Reading a nanobody interface with CG12780, substitution by substitution

A tryptophan, flanked by a threonine and two alanines, sits on one strand of the CG12780 protein from Sophophora. That strand, its neighbours and nearby loops form the target site for a 121-residue nanobody. All structures and binding effects here are computed, not measured in a lab.

Target sequence: MSGYQVPLARVTSSERRGFEVSIDDEPGISLFGFHGRLNEPIVDLGNQTWAADIIGKDKDGRWTYTNRDVELKDGDVLYYWTTVRYNGRDYHRMNQSAGF

Starting nanobody: QVQLQESGGGLVQPGGSLRLSCAASGGTSRTFGMSWVRQAPGEGREWVSSIRIGIGLKFYADSVKGRFTIARDNVKNTLYLLMDSLKSDDTAVYYCAKHTYGRGGRIKPHWGQGTQVTVSS

Folding the sequences together gives this model.
Amino acid sequence: MSGYQVPLARVTSSERRGFEVSIDDEPGISLFGFHGRLNEPIVDLGNQTWAADIIGKDKDGRWTYTNRDVELKDGDVLYYWTTVRYNGRDYHRMNQSAGF
Amino acid sequence: QVQLQESGGGLVQPGGSLRLSCAASGGTSRTFGMSWVRQAPGEGREWVSSIRIGIGLKFYADSVKGRFTIARDNVKNTLYLLMDSLKSDDTAVYYCAKHTYGRGGRIKPHWGQGTQVTVSS
């Protein structure tokens, strides 16, 4: 059993115009993956609304997914999965949620 | 138009193995990933496994982890599900799905017709 666990992501939004999901860098990370859906869990993985593979760090040295295609409402919940490729192996954190 | 044709289903005893195939045709090269989803009698659909195109990330539901393996043959454009250590509660119609990029970065699914897997003694 590998000891690596995908870290908890920081989920933020600026003035409810889109959202960002990010994690800190650490040695060994080469990919950050994201799958997301608003207000309903990702129960049938054919039903995520958004997905992306992030293969580089942003200017702050974080692995960041940015979405600017949605205006959030009070009480919206993001349901999401995150993935990290760590030392050549893929690790997932499923069934996460964050409220806005 | 994306067309998906599943095959390889059948009747198998508990502990047995099957390999499902899903031949994909049509559509464009902007494919995000492919999935297997199953539906048991009287139940809703249950996601089983997915693979991302290009980078090859593989995902499994907890109920099948360690027993099922998803794979894709890029030359034949065919998705596989290798099922080992089958149990009676794996009995279901198994559907293949292909996920493509749409407007605004949204992912759109395309579904096959399904193949029946029955696990019984």

Numbering runs sequentially along each chain, not by an antibody scheme. Residues belong to the nanobody unless marked as the target's, and CDR1, CDR2 and CDR3 are its binding loops. Each trial is built on, and compared with, the best design so far.

Trial 1 makes R106P and I107V in CDR3. R106 grazes target T49 and W50, while I107 shares a backbone hydrogen bond with target T49 and rests against target W50 and A51. Does the pair damage the interface? Prediction: yes, binding likely suffers. No reliable pose emerges, and neither substitution can be blamed individually.

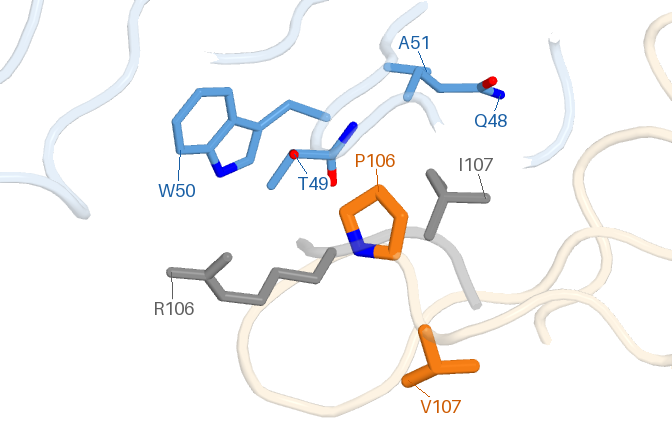
R106P and I107V overlaid on the earlier pose near target Q48, T49, W50 and A51, with old side chains gray, new ones orange and target residues blue. In every panel, a dashed line is a polar contact in that particular model; the discussion ignores those that don't recur across predictions.

Trial 2 makes G105E in CDR3, where the glycine brushes target W50. Is this an improvement? Prediction: no, a step backward. The variant cannot be placed with confidence, though a long, charged side chain may simply be hard to fit here.

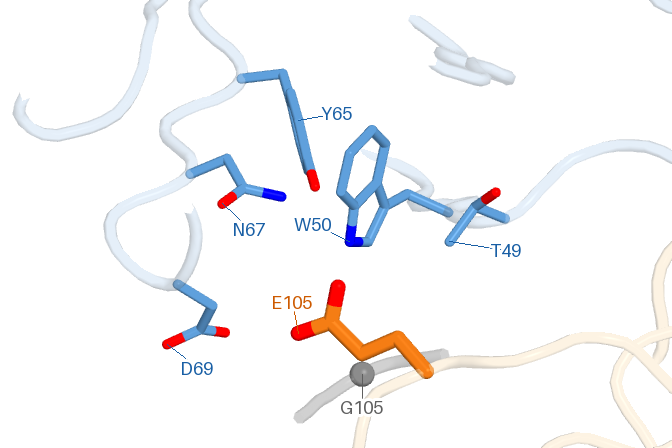
G105E with target T49, W50, Y65, N67 and D69.

Trial 3 makes G104H, at a CDR3 glycine that just reaches target D69. Is binding tighter or looser? Prediction: tighter, and G104H is carried forward. The histidine lies against target D69, probably giving that loop aspartate a polar partner that glycine cannot supply.

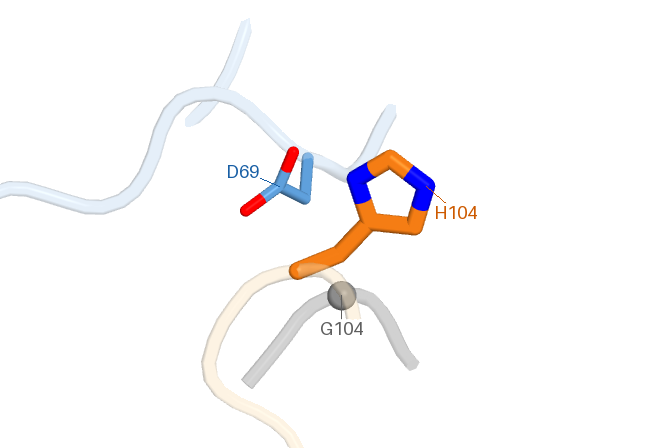
G104H with target D69.

Trial 4 combines I55F in CDR2 with Y101F in CDR3. I55 contacts target L31 and D53, with a backbone hydrogen bond to target R85; Y101 has no consistent partner. Do these substitutions harm the interface? Prediction: no, they likely benefit binding, and both stay.

The pose shifts. F55 meets target L31, T83, D90 and H92, F101 covers target A51 and A52, and G105 gains a backbone hydrogen bond with target A51. L57 trades target T83 and D90 for target W81 and H92, while framework W47 leaves target W81. Flat, nonpolar rings plausibly suit these strand surfaces, but the credit cannot be divided.

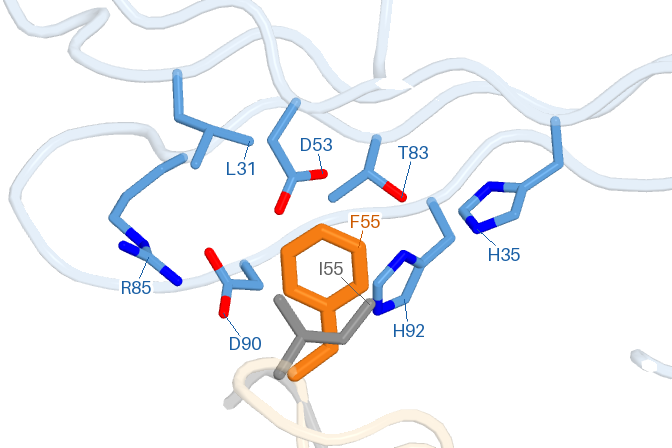
I55F, with the old binder overlaid on the new pose, near target L31, H35, D53, T83, R85, D90 and H92.

Trial 5 makes R52N in CDR2. The arginine forms a salt bridge with target D53, and both leans on and hydrogen-bonds to target H35. Does asparagine improve on it? Prediction: no, a large step backward. There is no dependable pose. Shorter and uncharged, asparagine presumably cannot serve both partners.

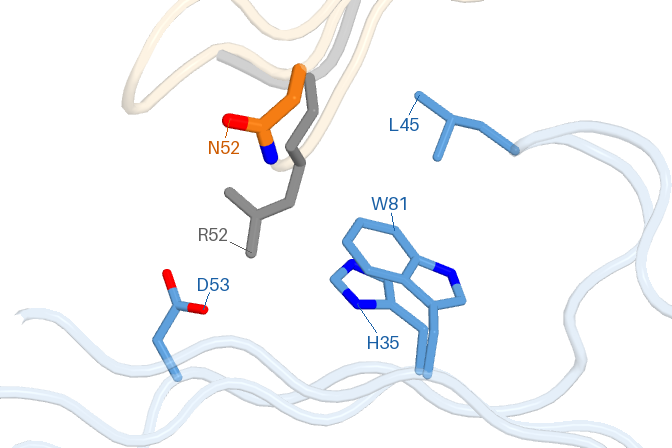
R52N overlaid on the earlier pose near target H35, L45, D53 and W81.

Trial 6 makes P109T, at a CDR3 proline with no lasting target contact. Is the variant a tighter or a looser binder? Prediction: much tighter, and P109T joins the best design so far. T109 brushes target G46, and H99 now rests on target L45. These modest contacts hardly explain so large a gain; releasing proline's backbone constraint may let the loop settle better.

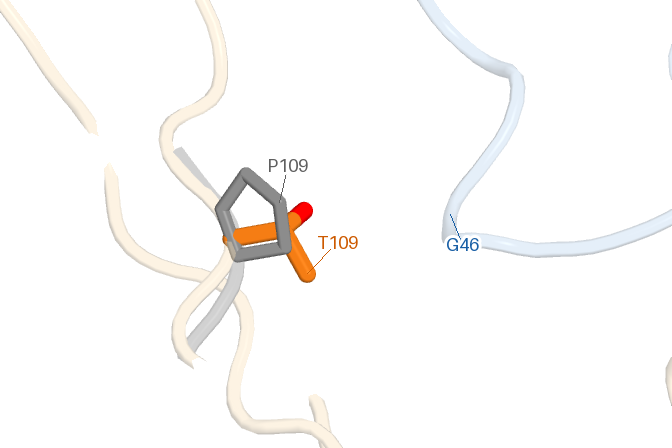
P109T with target G46.

Trial 7 makes T109V, replacing the threonine that skims target G46. Does this damage the interface? Prediction: yes, binding likely suffers badly. V109 holds no steady contact. Valine is nearly threonine's shape but lacks its hydroxyl, so polarity may matter here as well as backbone freedom, although the contacts do not show how.

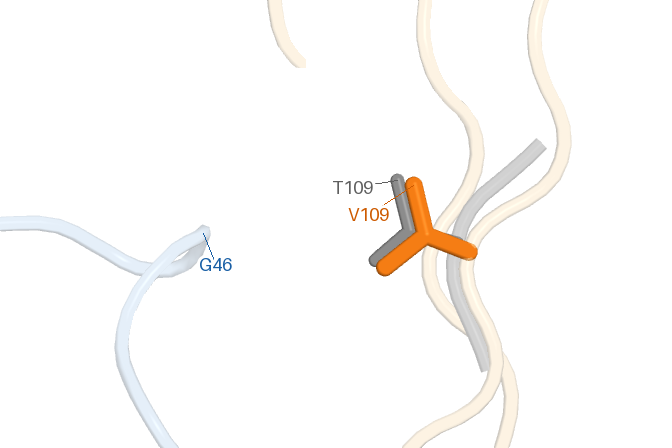
T109V with target G46.

Trial 8 makes S35M in CDR1, where serine lightly touches target L45. Is it an improvement on the best design so far? Prediction: no, a setback. M35 presses against target G46 and R106 gains a salt bridge with target D69, but H104 loses its packing and the hydrogen bond it has by now formed with that aspartate. The extra bulk may nudge CDR3 out of position.

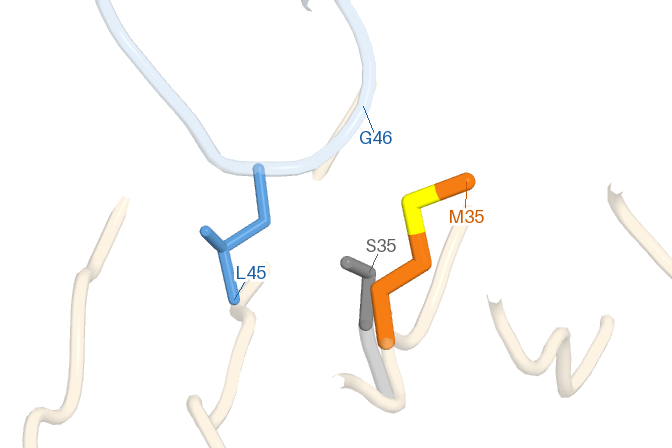
S35M with target L45 and G46.

Trial 9 makes F101M in CDR3, where the ring now lies across target A51, A52 and D53. Tighter or looser? Prediction: much looser. M101 finds no stable partner and F55 loses target D90, although F32 picks up target L45 and H99 reaches target G46. A rigid ring probably covers the small alanines better than a flexible chain can.

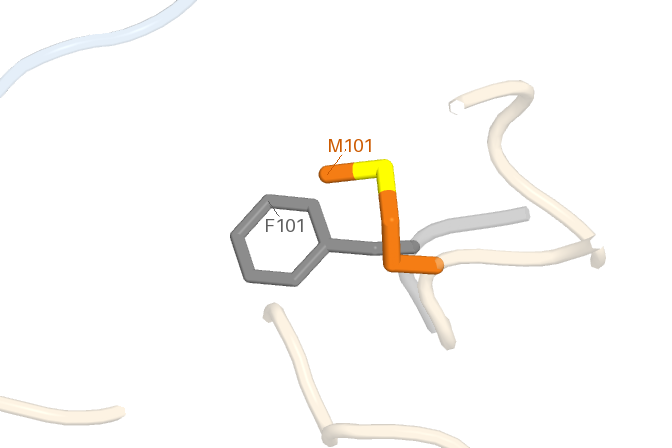
F101M, with the old binder overlaid on the new pose and no target residue close enough to draw.

Trial 10 pairs G105A with R106S in CDR3. G105 bonds backbone to backbone with target A51, and R106 skims target T49 and W50. Is the interface harmed? Prediction: yes, binding likely weakens. Those contacts persist, and A105 even adds one with target Y65, so the contacts leave this result unexplained.

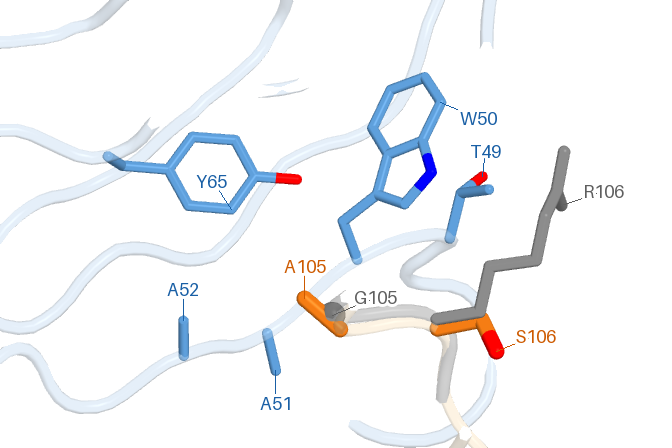
G105A and R106S with target T49, W50, A51, A52 and Y65.

Trial 11 makes S35D in CDR1 and I51F in CDR2, where both old residues graze target L45. Is this variant better? Prediction: no, it is far worse. D35 hydrogen-bonds to the backbone of target G46 but sits near the negative target D44, while F51 still only grazes target L45. R30 gains a salt bridge with target D53 and F32 meets target L45, yet packing is lost between R52 and target H35 and between F101 and target D53. Charge repulsion is a plausible cause, though I51F may contribute.

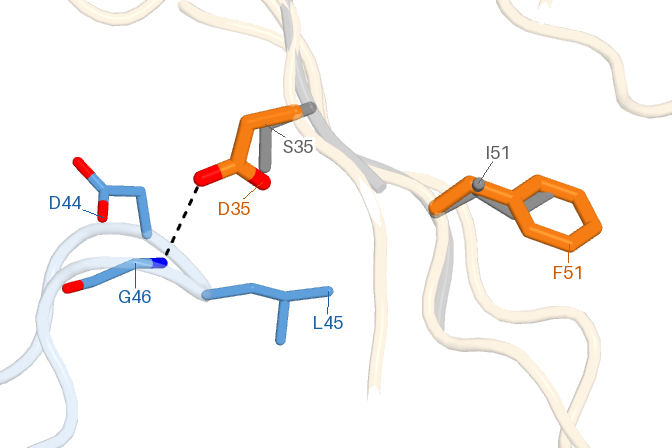
S35D and I51F with target D44, L45 and G46.

Trial 12 makes S50V and R52A in CDR2. S50 sits against target L45, and R52 engages target H35 and D53. Does binding tighten or loosen? Prediction: it loosens greatly. No trustworthy pose results. Losing the arginine would fit the R52N outcome, but the valine's share is unknown.

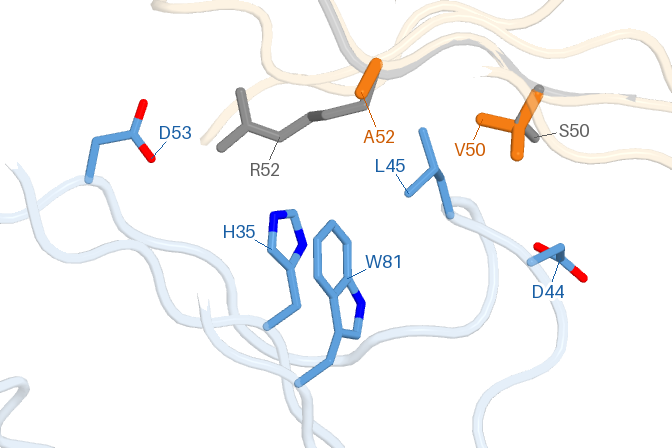
S50V and R52A overlaid on the earlier pose near target H35, D44, L45, D53 and W81.

Trial 13 makes S35R, again at the CDR1 serine bordering target L45. Does it hurt the interface? Prediction: yes, binding likely suffers. R35 forms a salt bridge with target D44 and contacts target G46, and R52 reaches target L45. However, H99 slides from target L45 to target G46, and H104 lets go of target D69. As with methionine, a larger residue seems to cost contacts elsewhere, even when its charge is complementary.

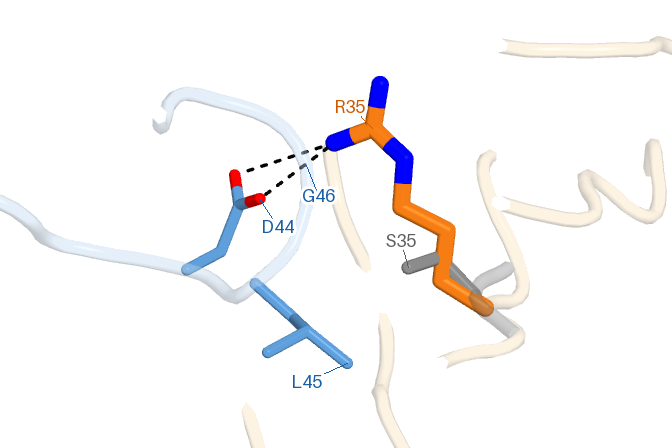
S35R with target D44, L45 and G46.

Trial 14 combines F59M in CDR2 with T109H in CDR3. F59 rests on target W81, and T109 just meets target G46. Is the pair an improvement? Prediction: no, a step back. M59 contacts target L45 instead, H109 lies against target G46 and hydrogen-bonds to its backbone, and H104 loses its packing with target D69. Giving up an aromatic pairing may outweigh the new bond, but neither substitution is tested alone.

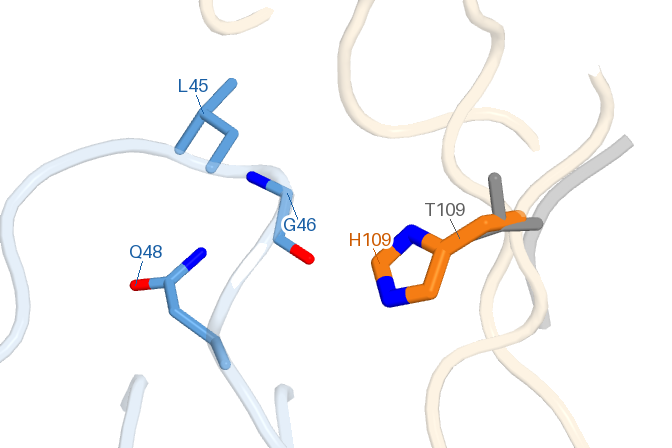
T109H with target L45, G46 and Q48.

Trial 15 makes R106P by itself, at the CDR3 arginine that brushes target T49 and W50. Is this a tighter or a looser binder? Prediction: far looser. P106 sits against target T49, and H99 and I107 reach target G46, but H104 loses target D69 and G105 loses its backbone bond with target A51. Proline probably bends the loop away from the shape its neighbours need.

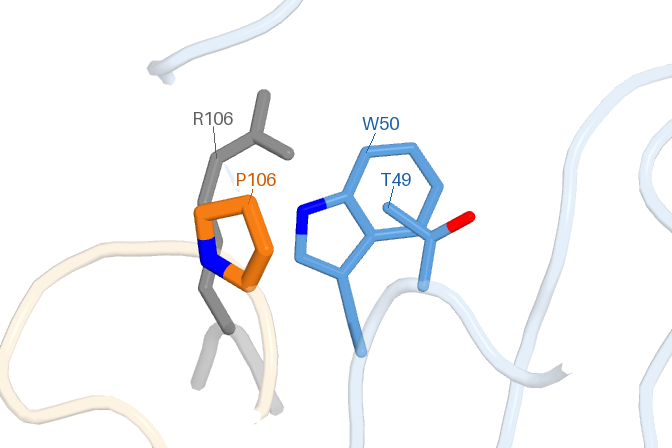
R106P with target T49 and W50.

Trial 16 makes S50F in CDR2 and H99N in CDR3, replacing two residues that press on target L45. Does the interface suffer? Prediction: yes, likely severely. F50 contacts target L45 and G46, while N99 only skims target G46. F32 gains target Q48 and F59 gains target L45, but F101 loses target D53 and H104 loses target D69. Crowding by the ring, loss of the histidine, or both could be responsible.

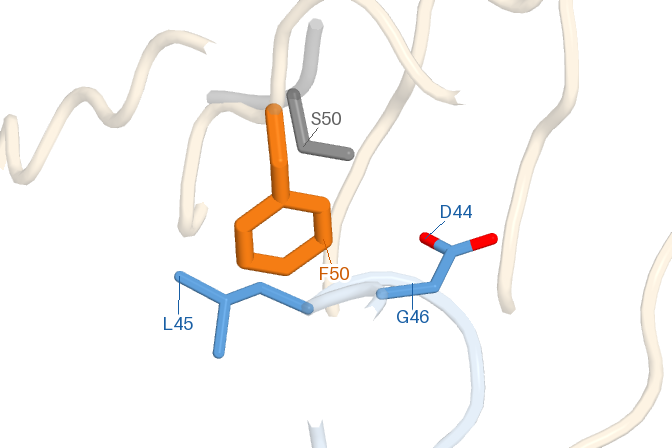
S50F with target D44, L45 and G46.

Trial 17 makes H99E, changing only the CDR3 histidine that rests on target L45. Does it beat the best design so far? Prediction: no, it falls far behind. The variant has no convincing pose. A carboxylate is probably a poor neighbour for leucine, especially on a loop that also carries target D44.

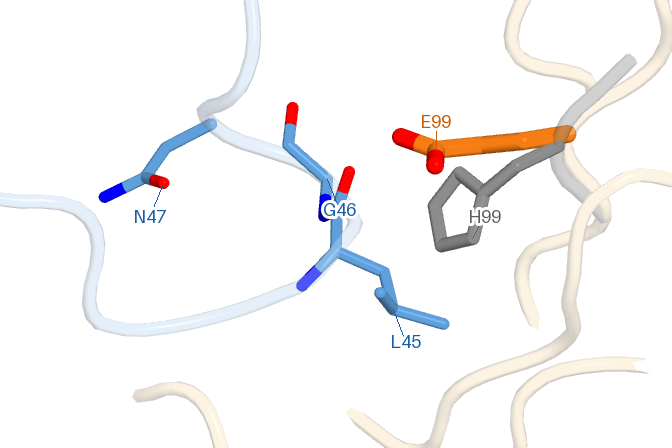
H99E overlaid on the earlier pose near target L45, G46 and N47.

The best design overall comes from trial 6 and carries I55F, Y101F, G104H and P109T. It is predicted to bind far better than the start, and its interface is modelled with confidence.

Final nanobody: QVQLQESGGGLVQPGGSLRLSCAASGGTSRTFGMSWVRQAPGEGREWVSSIRIGFGLKFYADSVKGRFTIARDNVKNTLYLLMDSLKSDDTAVYYCAKHTFGRHGRIKTHWGQGTQVTVSS

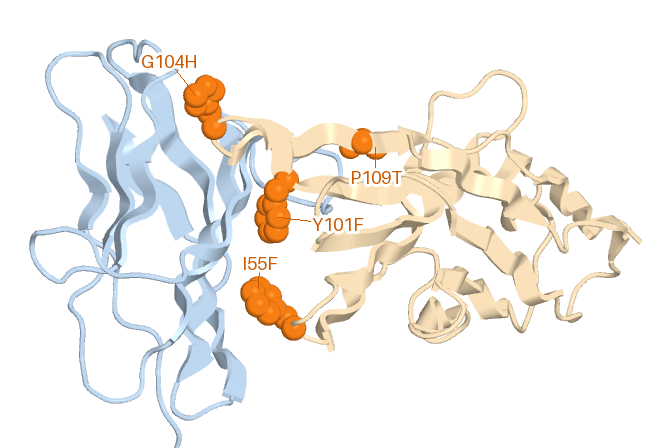
The whole final complex, with the target pale blue, the binder pale orange and the side chains that differ from the start as orange spheres.

What does this target want from a binder? In CDR2, the predictions favor arginine at 52, spanning target H35 and D53, alongside a nonpolar set: F55 over target L31, T83, D90 and H92, and L57 and F59 against target W81. In CDR3, they favor histidine at 99 on target L45, phenylalanine at 101 across target A51 to D53, histidine at 104 beside target D69, and threonine at 109. The backbones of G105 and I107 complete the modelled interface by bonding to target A51 and T49, on either side of the tryptophan.

The predictions also favor keeping serine at 35 and, less certainly, at 50, which changes only in paired substitutions. They argue against proline at 106, against acidic residues facing the target loop from D44 to G46, and against added bulk that wins a local contact while pulling H104 off target D69.